# An antibody Fv against a bacterial carrier domain

The binder covers a surface made mostly of loops, with a few helical residues alongside, on a bacterial carrier domain-containing protein. All structures here are computed, so every effect on binding is a prediction rather than a measurement.

Target: MNDENLNKLTDVFRTLFNYPDLVLHDGLVAADVPGWDSFNHINLIINIEEEFGVQFTNDEVTKMQNIGDLKKILALKIPA

Starting design: VH: EVQLVESGGGLVKPGGSLRLSCAASGYTFTSYTIHWVRQAPGKGLEWIGYIYPAKENAHYNEKFKTRFTISVDKAKNSAYLQMNSLRAEDTAVYYCTRFNRDTTAFDYWGQGTLVTVSS VL: DIQMTQSPSSLSASVGDRVTITCRASEDIYGYLAWYQQKPGKVPKLLIYDASSLQTGVPSRFSGTGSGTDYTLTISSLQPEDVATYFCQQTVLIPYTFGQGTKLEIK

A model of the two together, with the target as the first chain:
Amino acid sequence: MNDENLNKLTDVFRTLFNYPDLVLHDGLVAADVPGWDSFNHINLIINIEEEFGVQFTNDEVTKMQNIGDLKKILALKIPA
Amino acid sequence: EVQLVESGGGLVKPGGSLRLSCAASGYTFTSYTIHWVRQAPGKGLEWIGYIYPAKENAHYNEKFKTRFTISVDKAKNSAYLQMNSLRAEDTAVYYCTRFNRDTTAFDYWGQGTLVTVSS
Amino acid sequence: DIQMTQSPSSLSASVGDRVTITCRASEDIYGYLAWYQQKPGKVPKLLIYDASSLQTGVPSRFSGTGSGTDYTLTISSLQPEDVATYFCQQTVLIPYTFGQGTKLEIK
């Protein structure tokens, strides 16, 4: 995933979770981010889909255990 | 030419309150989080919390959350640390500092203001 | 919370010596590590960000390396003005945490 797309993804997280200095390292999990509950998880997925013009399957969402997983799945869906 | 200038430190008795000020200049105040960090005499650095002026939201180290409040006045380009129920262990130099998310570090520090809590 | 442990707590070295200070995090911090210098009676000053990037205006004798949980600050040739306490800090997650400091003296 290139730097421009990583910056876009980071901005989605920072805005949604009101955490302006958040960094997206591969080990980041929901417990690390205040306010990341099931409601905001759904909103996060929707905002990512809109930002990148992609759609995640239910299987893909279920397999996202950390930000590293999200980055991998997203990279497969956006054009190179 | 980025400057952060703390003020409001002094001697206060245990149980007292004190409000510290941090005047910022030389940059777009709303673009950076402002953090408070303290250093007890001869000791290390301890992070207190931050405020994001653009949204006026604050976040605290849990250790201080019940006694300390961070606020901002965007018109004055200033942040504040309100400290209540002060104790001897709160004696420290208090710094305000700016976090730069591009370098992920505190790039500018104020000169500090000394708070002494003593009977 | 991520704990940061520095080694050594203090050291003495001669002008011209190579000095190494280490910092260990209690968990992976993914290279989000800063080093600060605090000279006696002065405020902290940023030296290194992102583990290895030199802040503007900092002499090139300072360098940083490391990854995962283990990070190192090196002064290649100690100068008299380098007498200070050095702190590491993780910048990966709030609450931000600092190492306890390493006091460097000239012998």

Numbering runs sequentially along each chain, not by an antibody scheme. Each round modifies the baseline, the best design so far.

## The Pro20–Asp21 patch

Heavy-chain Thr33 rests against target Pro20 and Asp21 and hydrogen-bonds to the aspartate. What does Thr33→Ser do?

It is computed to be strongly unfavorable, and no reliable binding arrangement emerges. Serine keeps the hydroxyl, so the missing methyl may be needed to fill space or orient that group.

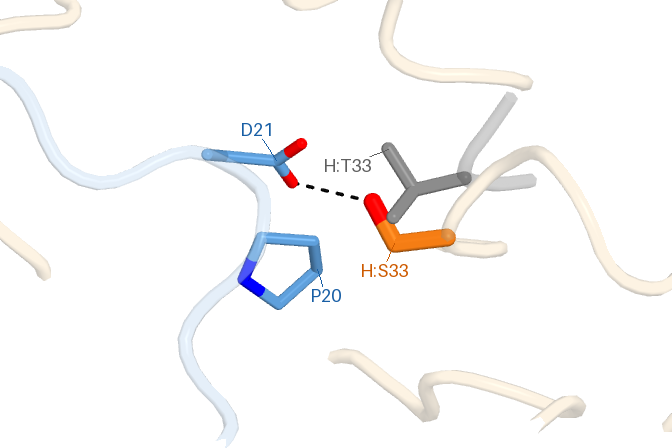
Heavy-chain Thr33→Ser beside target Pro20 and Asp21, with the old side chain gray, the new one orange and target residues blue. Only one of the repeated predictions is pictured each time, with dashes for its possible hydrogen bonds; the text follows the consensus of the predictions, so the two can differ.

Heavy-chain Phe99 lies against target Asp21. How does Phe99→Met fare?

The prediction is strongly unfavorable, again without a dependable placement. Methionine is also hydrophobic, but may be too flexible to preserve the local shape.

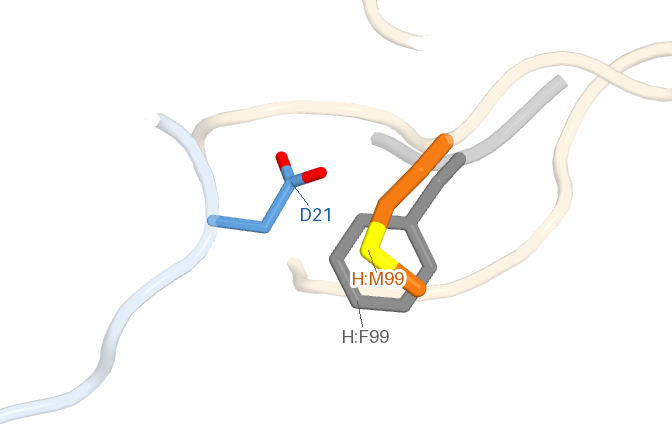
Heavy-chain Phe99→Met beside target Asp21.

Heavy-chain Tyr52 covers target Pro20. What follows from Tyr52→His?

This too is computed to be strongly unfavorable, leaving the complex uncertain. Aromatic faces pair well with proline, and histidine's smaller, more polar ring probably makes a poorer partner.

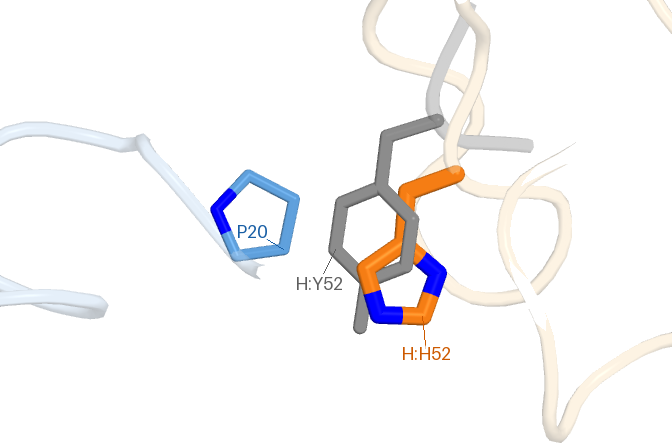
Heavy-chain Tyr52→His beside target Pro20.

Heavy-chain Arg101 forms a salt bridge with target Asp21 and a hydrogen bond to the Pro20 backbone, while lying near target Arg14. What is the effect of Arg101→Gly?

It is computed to be favorable and enters the baseline. The glycine backbone hydrogen-bonds to Arg14, and heavy-chain Lys55 and His59 reach target Asn18 and Pro34, respectively. Heavy-chain Tyr50 leaves Pro20, and light-chain Ile94 loses its backbone hydrogen bond to target Tyr19. Relief of repulsion between the arginines plausibly outweighs the lost salt bridge.

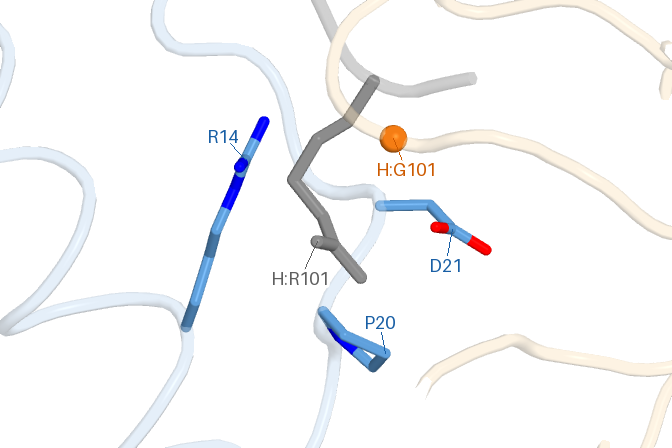
Heavy-chain Arg101→Gly with target Arg14, Pro20 and Asp21.

## The flanks at Asn18, Tyr19 and Val23

Heavy-chain Tyr50 only grazes target Tyr19. What happens with Tyr50→Phe?

The substitution is predicted to be favorable and is carried forward. Phenylalanine settles against Tyr19, perhaps because dropping the hydroxyl lets the ring approach without burying a polar group.

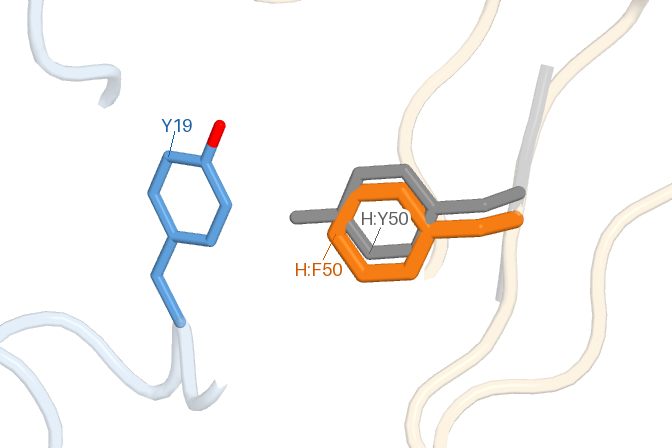
Heavy-chain Tyr50→Phe beside target Tyr19.

Light-chain Val92 touches target His25. How does Val92→Ile compare?

It is computed to be unfavorable. Isoleucine also reaches target Val23, and light-chain Ile94 regains its hydrogen bond. However, heavy-chain Thr33, Phe50 and Tyr52 lose packing against target Asp21, Tyr19 and Asn18, respectively, suggesting that the extra bulk shifts the binder.

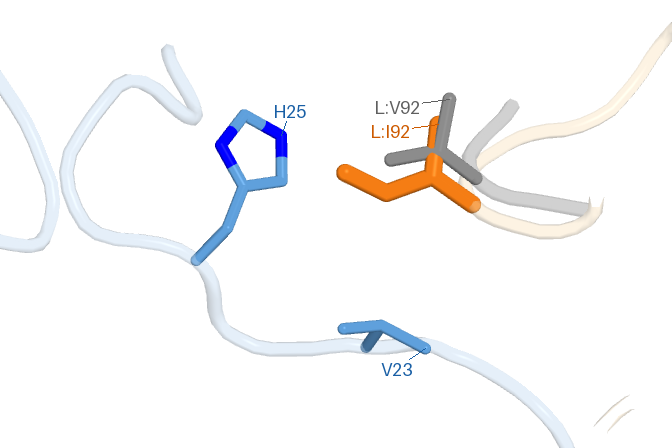
Light-chain Val92→Ile with target Val23 and His25.

Heavy-chain Asn57 hydrogen-bonds to the backbone of target Asn18. What comes of Asn57→Gly?

The computed effect is neutral, so the baseline stands. Glycine hardly meets Asn18, and other packing against Asn18 and Asp21 is lost. In apparent compensation, heavy-chain His59 hydrogen-bonds to the backbones of target Phe17 and Asn18, and heavy-chain Phe50 reaches Pro20.

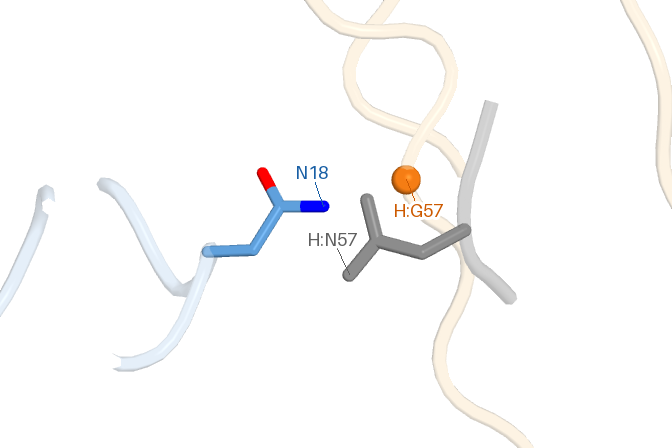
Heavy-chain Asn57→Gly beside target Asn18.

Light-chain Tyr32 sits against target Val23. What does Tyr32→Leu bring?

The modeled result is strongly unfavorable. Leucine still touches Val23, and light-chain Tyr96 gains a hydrogen bond to target Tyr19, but light-chain Ile94 slips off Tyr19 and heavy-chain Gly101 loses its bond to Arg14. The broad ring may help seat the whole binder.

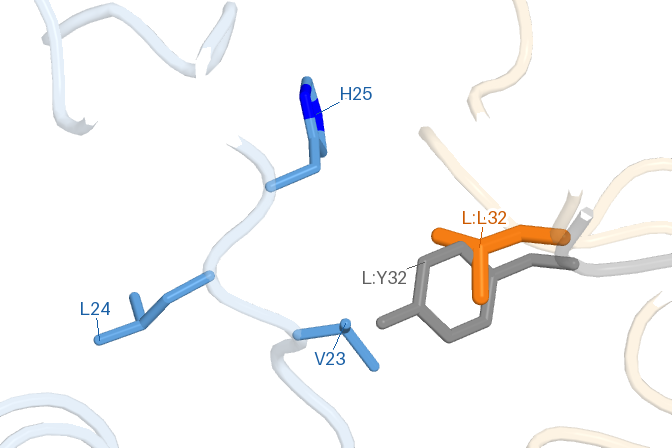
Light-chain Tyr32→Leu with target Val23, Leu24 and His25.

## Around Asp21

Heavy-chain Asn100 just brushes target Asp21. How does Asn100→Lys turn out?

It is computed to be strongly unfavorable. Lysine finds no lasting partner, despite the nearby acid, and neighboring Gly101 loses its bond to target Arg14. A disturbed loop or repulsion from Arg14 could be responsible.

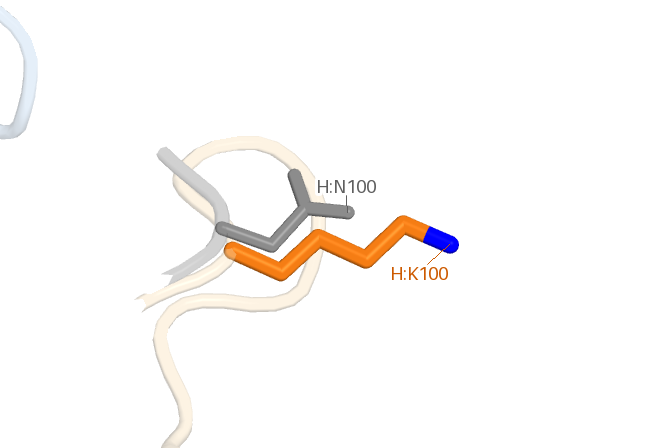
Heavy-chain Asn100→Lys, with no target residue near enough to be drawn.

Heavy-chain Thr33 still touches target Pro20 and hydrogen-bonds to Asp21. What about Thr33→Leu?

The prediction is strongly unfavorable, with no trustworthy arrangement of the complex. Leucine adds bulk and cannot supply the side-chain hydrogen bond. Together with serine, it suggests that both threonine's shape and its hydroxyl matter.

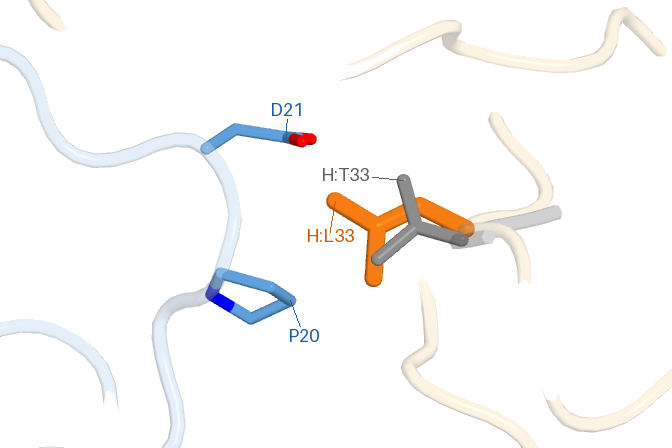
Heavy-chain Thr33→Leu beside target Pro20 and Asp21.

Where heavy-chain Phe99 meets target Asp21, what does Phe99→Ile do?

It is computed to be unfavorable. Isoleucine keeps that contact, and the light chain gains packing against target Val23 and Pro34, while heavy-chain Tyr52 leaves Asn18. These changes do not clearly explain the decline.

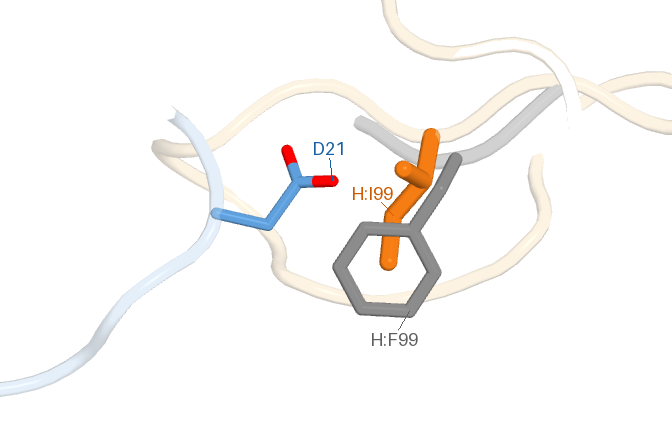
Heavy-chain Phe99→Ile beside target Asp21.

How does heavy-chain Phe99→Tyr fare at the same contact with target Asp21?

The computed effect is strongly unfavorable. The ring still meets Asp21, but heavy-chain Gly101 loses its bond to target Arg14. There may be no room for the added hydroxyl.

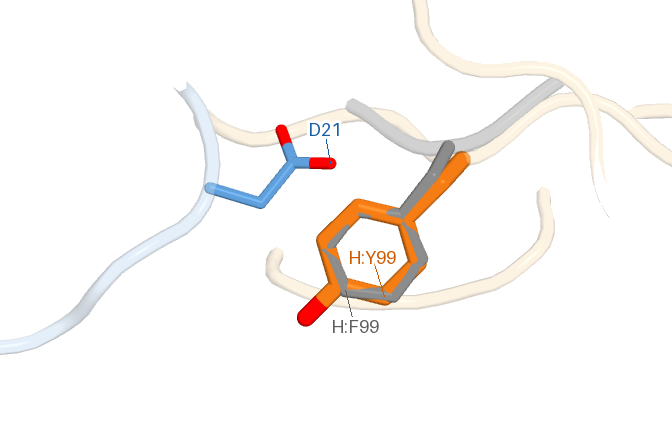
Heavy-chain Phe99→Tyr beside target Asp21.

What if the ring against target Asp21 is replaced through heavy-chain Phe99→Pro?

This is computed to be neutral, and phenylalanine stays. Proline scarcely reaches Asp21, but heavy-chain His35 now hydrogen-bonds to it, while light-chain Tyr32 and Tyr96 bond to the target's Leu24 backbone and Tyr19, respectively. These gains may offset the loss of the Gly101–Arg14 bond and of light-chain Ile94's packing against Tyr19. An aromatic ring is therefore not the only workable option here.

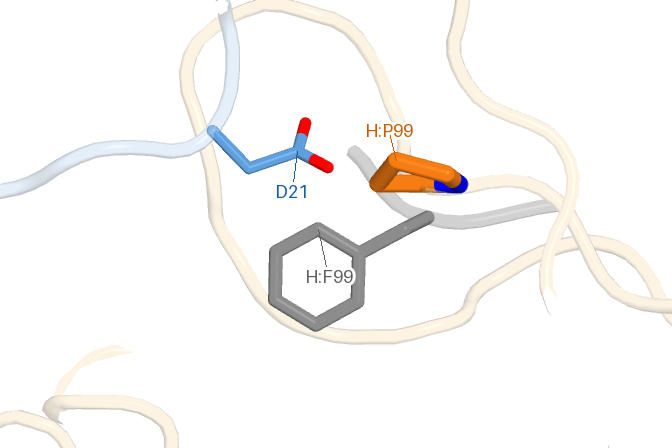
Heavy-chain Phe99→Pro beside target Asp21.

## The rim, from Asn18 to Val23, His25 and Asp32

Heavy-chain Asn57 bonds to the target's Asn18 backbone, heavy-chain His59 touches target Pro34, and light-chain Val92 touches target His25. How do Asn57→Met, His59→Phe and Val92→Gln perform together?

The combination is computed to be strongly unfavorable. Met57 and Phe59 both contact Asn18, Phe59 keeps Pro34, and Gln92 hydrogen-bonds to His25. Yet Asn57's hydrogen bond is gone, as is other heavy-chain packing against Asn18 and Asp21. Hydrophobic groups may suit this polar edge poorly, but no single substitution can be blamed.

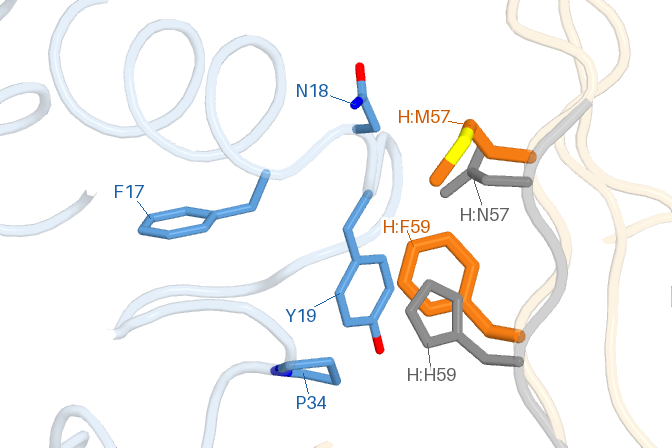
Heavy-chain His59→Phe and Asn57→Met with target Phe17, Asn18, Tyr19 and Pro34.

With heavy-chain Asn57 bonded to target Asn18, heavy-chain Asp102 skimming target Arg14 and light-chain Val92 against target His25, what results from combining Asn57→Gly, Asp102→Glu and Val92→Ile?

The set is computed to be favorable, and all three join the baseline. Neither Gly57 nor Glu102 holds a steady target contact, while Ile92 spans Val23 and His25. As with Gly57 alone, heavy-chain His59 bonds to the Phe17 and Asn18 backbones, Phe50 reaches Pro20, and some packing against Asn18 and Asp21 is lost. Separately, Gly57 is neutral, Ile92 is unfavorable and Glu102 is untested, so the credit belongs to the combination.

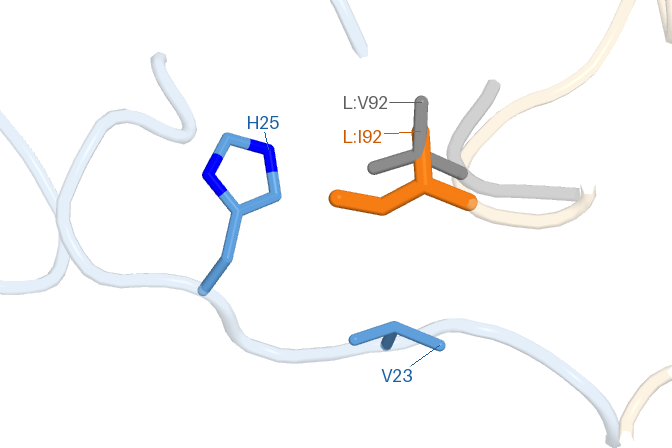
Light-chain Val92→Ile with target Val23 and His25.

Light-chain Ile92 now touches target Val23 and His25. What does Ile92→Thr do?

It is predicted to be strongly unfavorable. Threonine retains His25 but loses Val23, despite new contacts elsewhere with target Asn18 and Tyr19. In this setting, a smaller, polar side chain seems a poor match for the nonpolar valine.

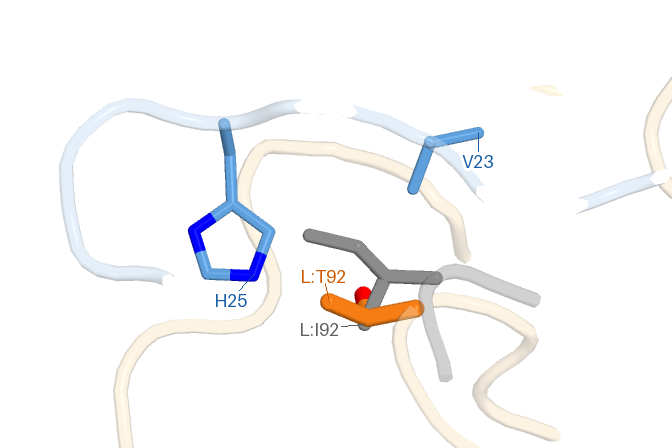
Light-chain Ile92→Thr with target Val23 and His25.

Light-chain Leu93 leans on target Asp32. How does Leu93→Thr compare?

The computed outcome is unfavorable. Threonine makes only glancing contact with Asp32 and target Tyr19, so leucine's reach probably matters more than a hydroxyl near the acid.

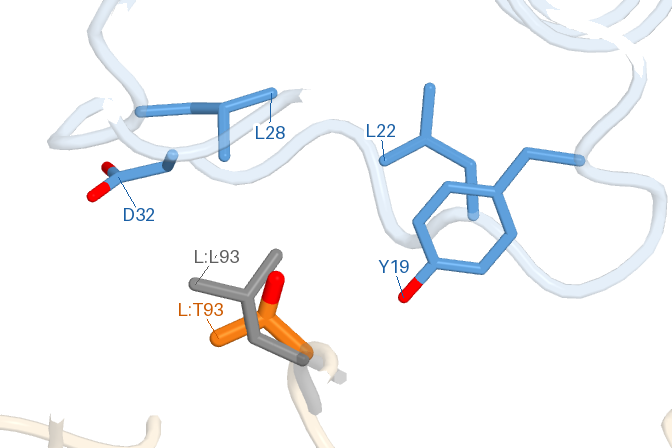
Light-chain Leu93→Thr with target Tyr19, Leu22, Leu28 and Asp32.

Light-chain Tyr32 remains against target Val23. What follows from Tyr32→Gly?

It is computed to be strongly unfavorable. Glycine has no persistent target contact and presumably leaves Val23 uncovered. Like leucine, it points to the value of a large ring here.

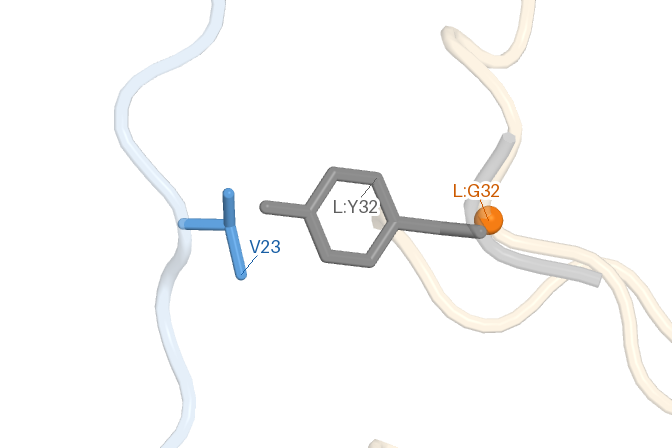
Light-chain Tyr32→Gly beside target Val23.

## What the target wants

The best design carries heavy-chain Tyr50→Phe, Asn57→Gly, Arg101→Gly and Asp102→Glu, plus light-chain Val92→Ile. It is computed to be far more favorable than the start, with a confidently modeled interface.

Final design: VH: EVQLVESGGGLVKPGGSLRLSCAASGYTFTSYTIHWVRQAPGKGLEWIGFIYPAKEGAHYNEKFKTRFTISVDKAKNSAYLQMNSLRAEDTAVYYCTRFNGETTAFDYWGQGTLVTVSS VL: DIQMTQSPSSLSASVGDRVTITCRASEDIYGYLAWYQQKPGKVPKLLIYDASSLQTGVPSRFSGTGSGTDYTLTISSLQPEDVATYFCQQTILIPYTFGQGTKLEIK

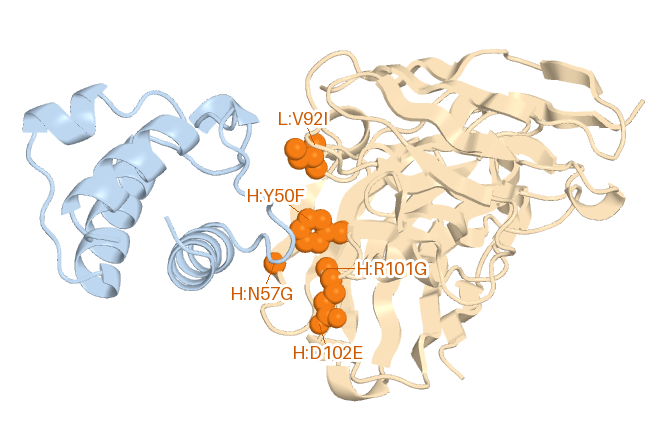
The whole final complex, with the target pale blue, the binder pale orange and side chains that differ from the start as orange spheres.

On the heavy chain, the predictions favor a small, branched hydrogen-bond donor, Thr33, at target Asp21, and aromatic Phe50 and Tyr52 around target Tyr19 and Pro20. Phe99 suits the Asp21 contact, with proline the only tested alternative that matches it. Near target Arg14, glycine is preferred to arginine at position 101. With glycine at 57, His59 supplies hydrogen bonds to the target backbone.

On the light chain, they favor the broad ring of Tyr32 over target Val23 and the reach of Leu93 toward target Asp32. Hydrophobic Ile92 suits target Val23 and His25, but improves on valine only alongside its accompanying heavy-chain substitutions. Tyr30 and Ile94 also contact the target, though neither is varied.

The predictions argue against long, positive side chains at heavy-chain 100 and 101, ring hydroxyls at heavy-chain 50 and 99, and smaller replacements at heavy-chain 33 and 52 or light-chain 32 and 93. They also caution against judging a substitution by one new contact, since a local gain can come with losses across the interface.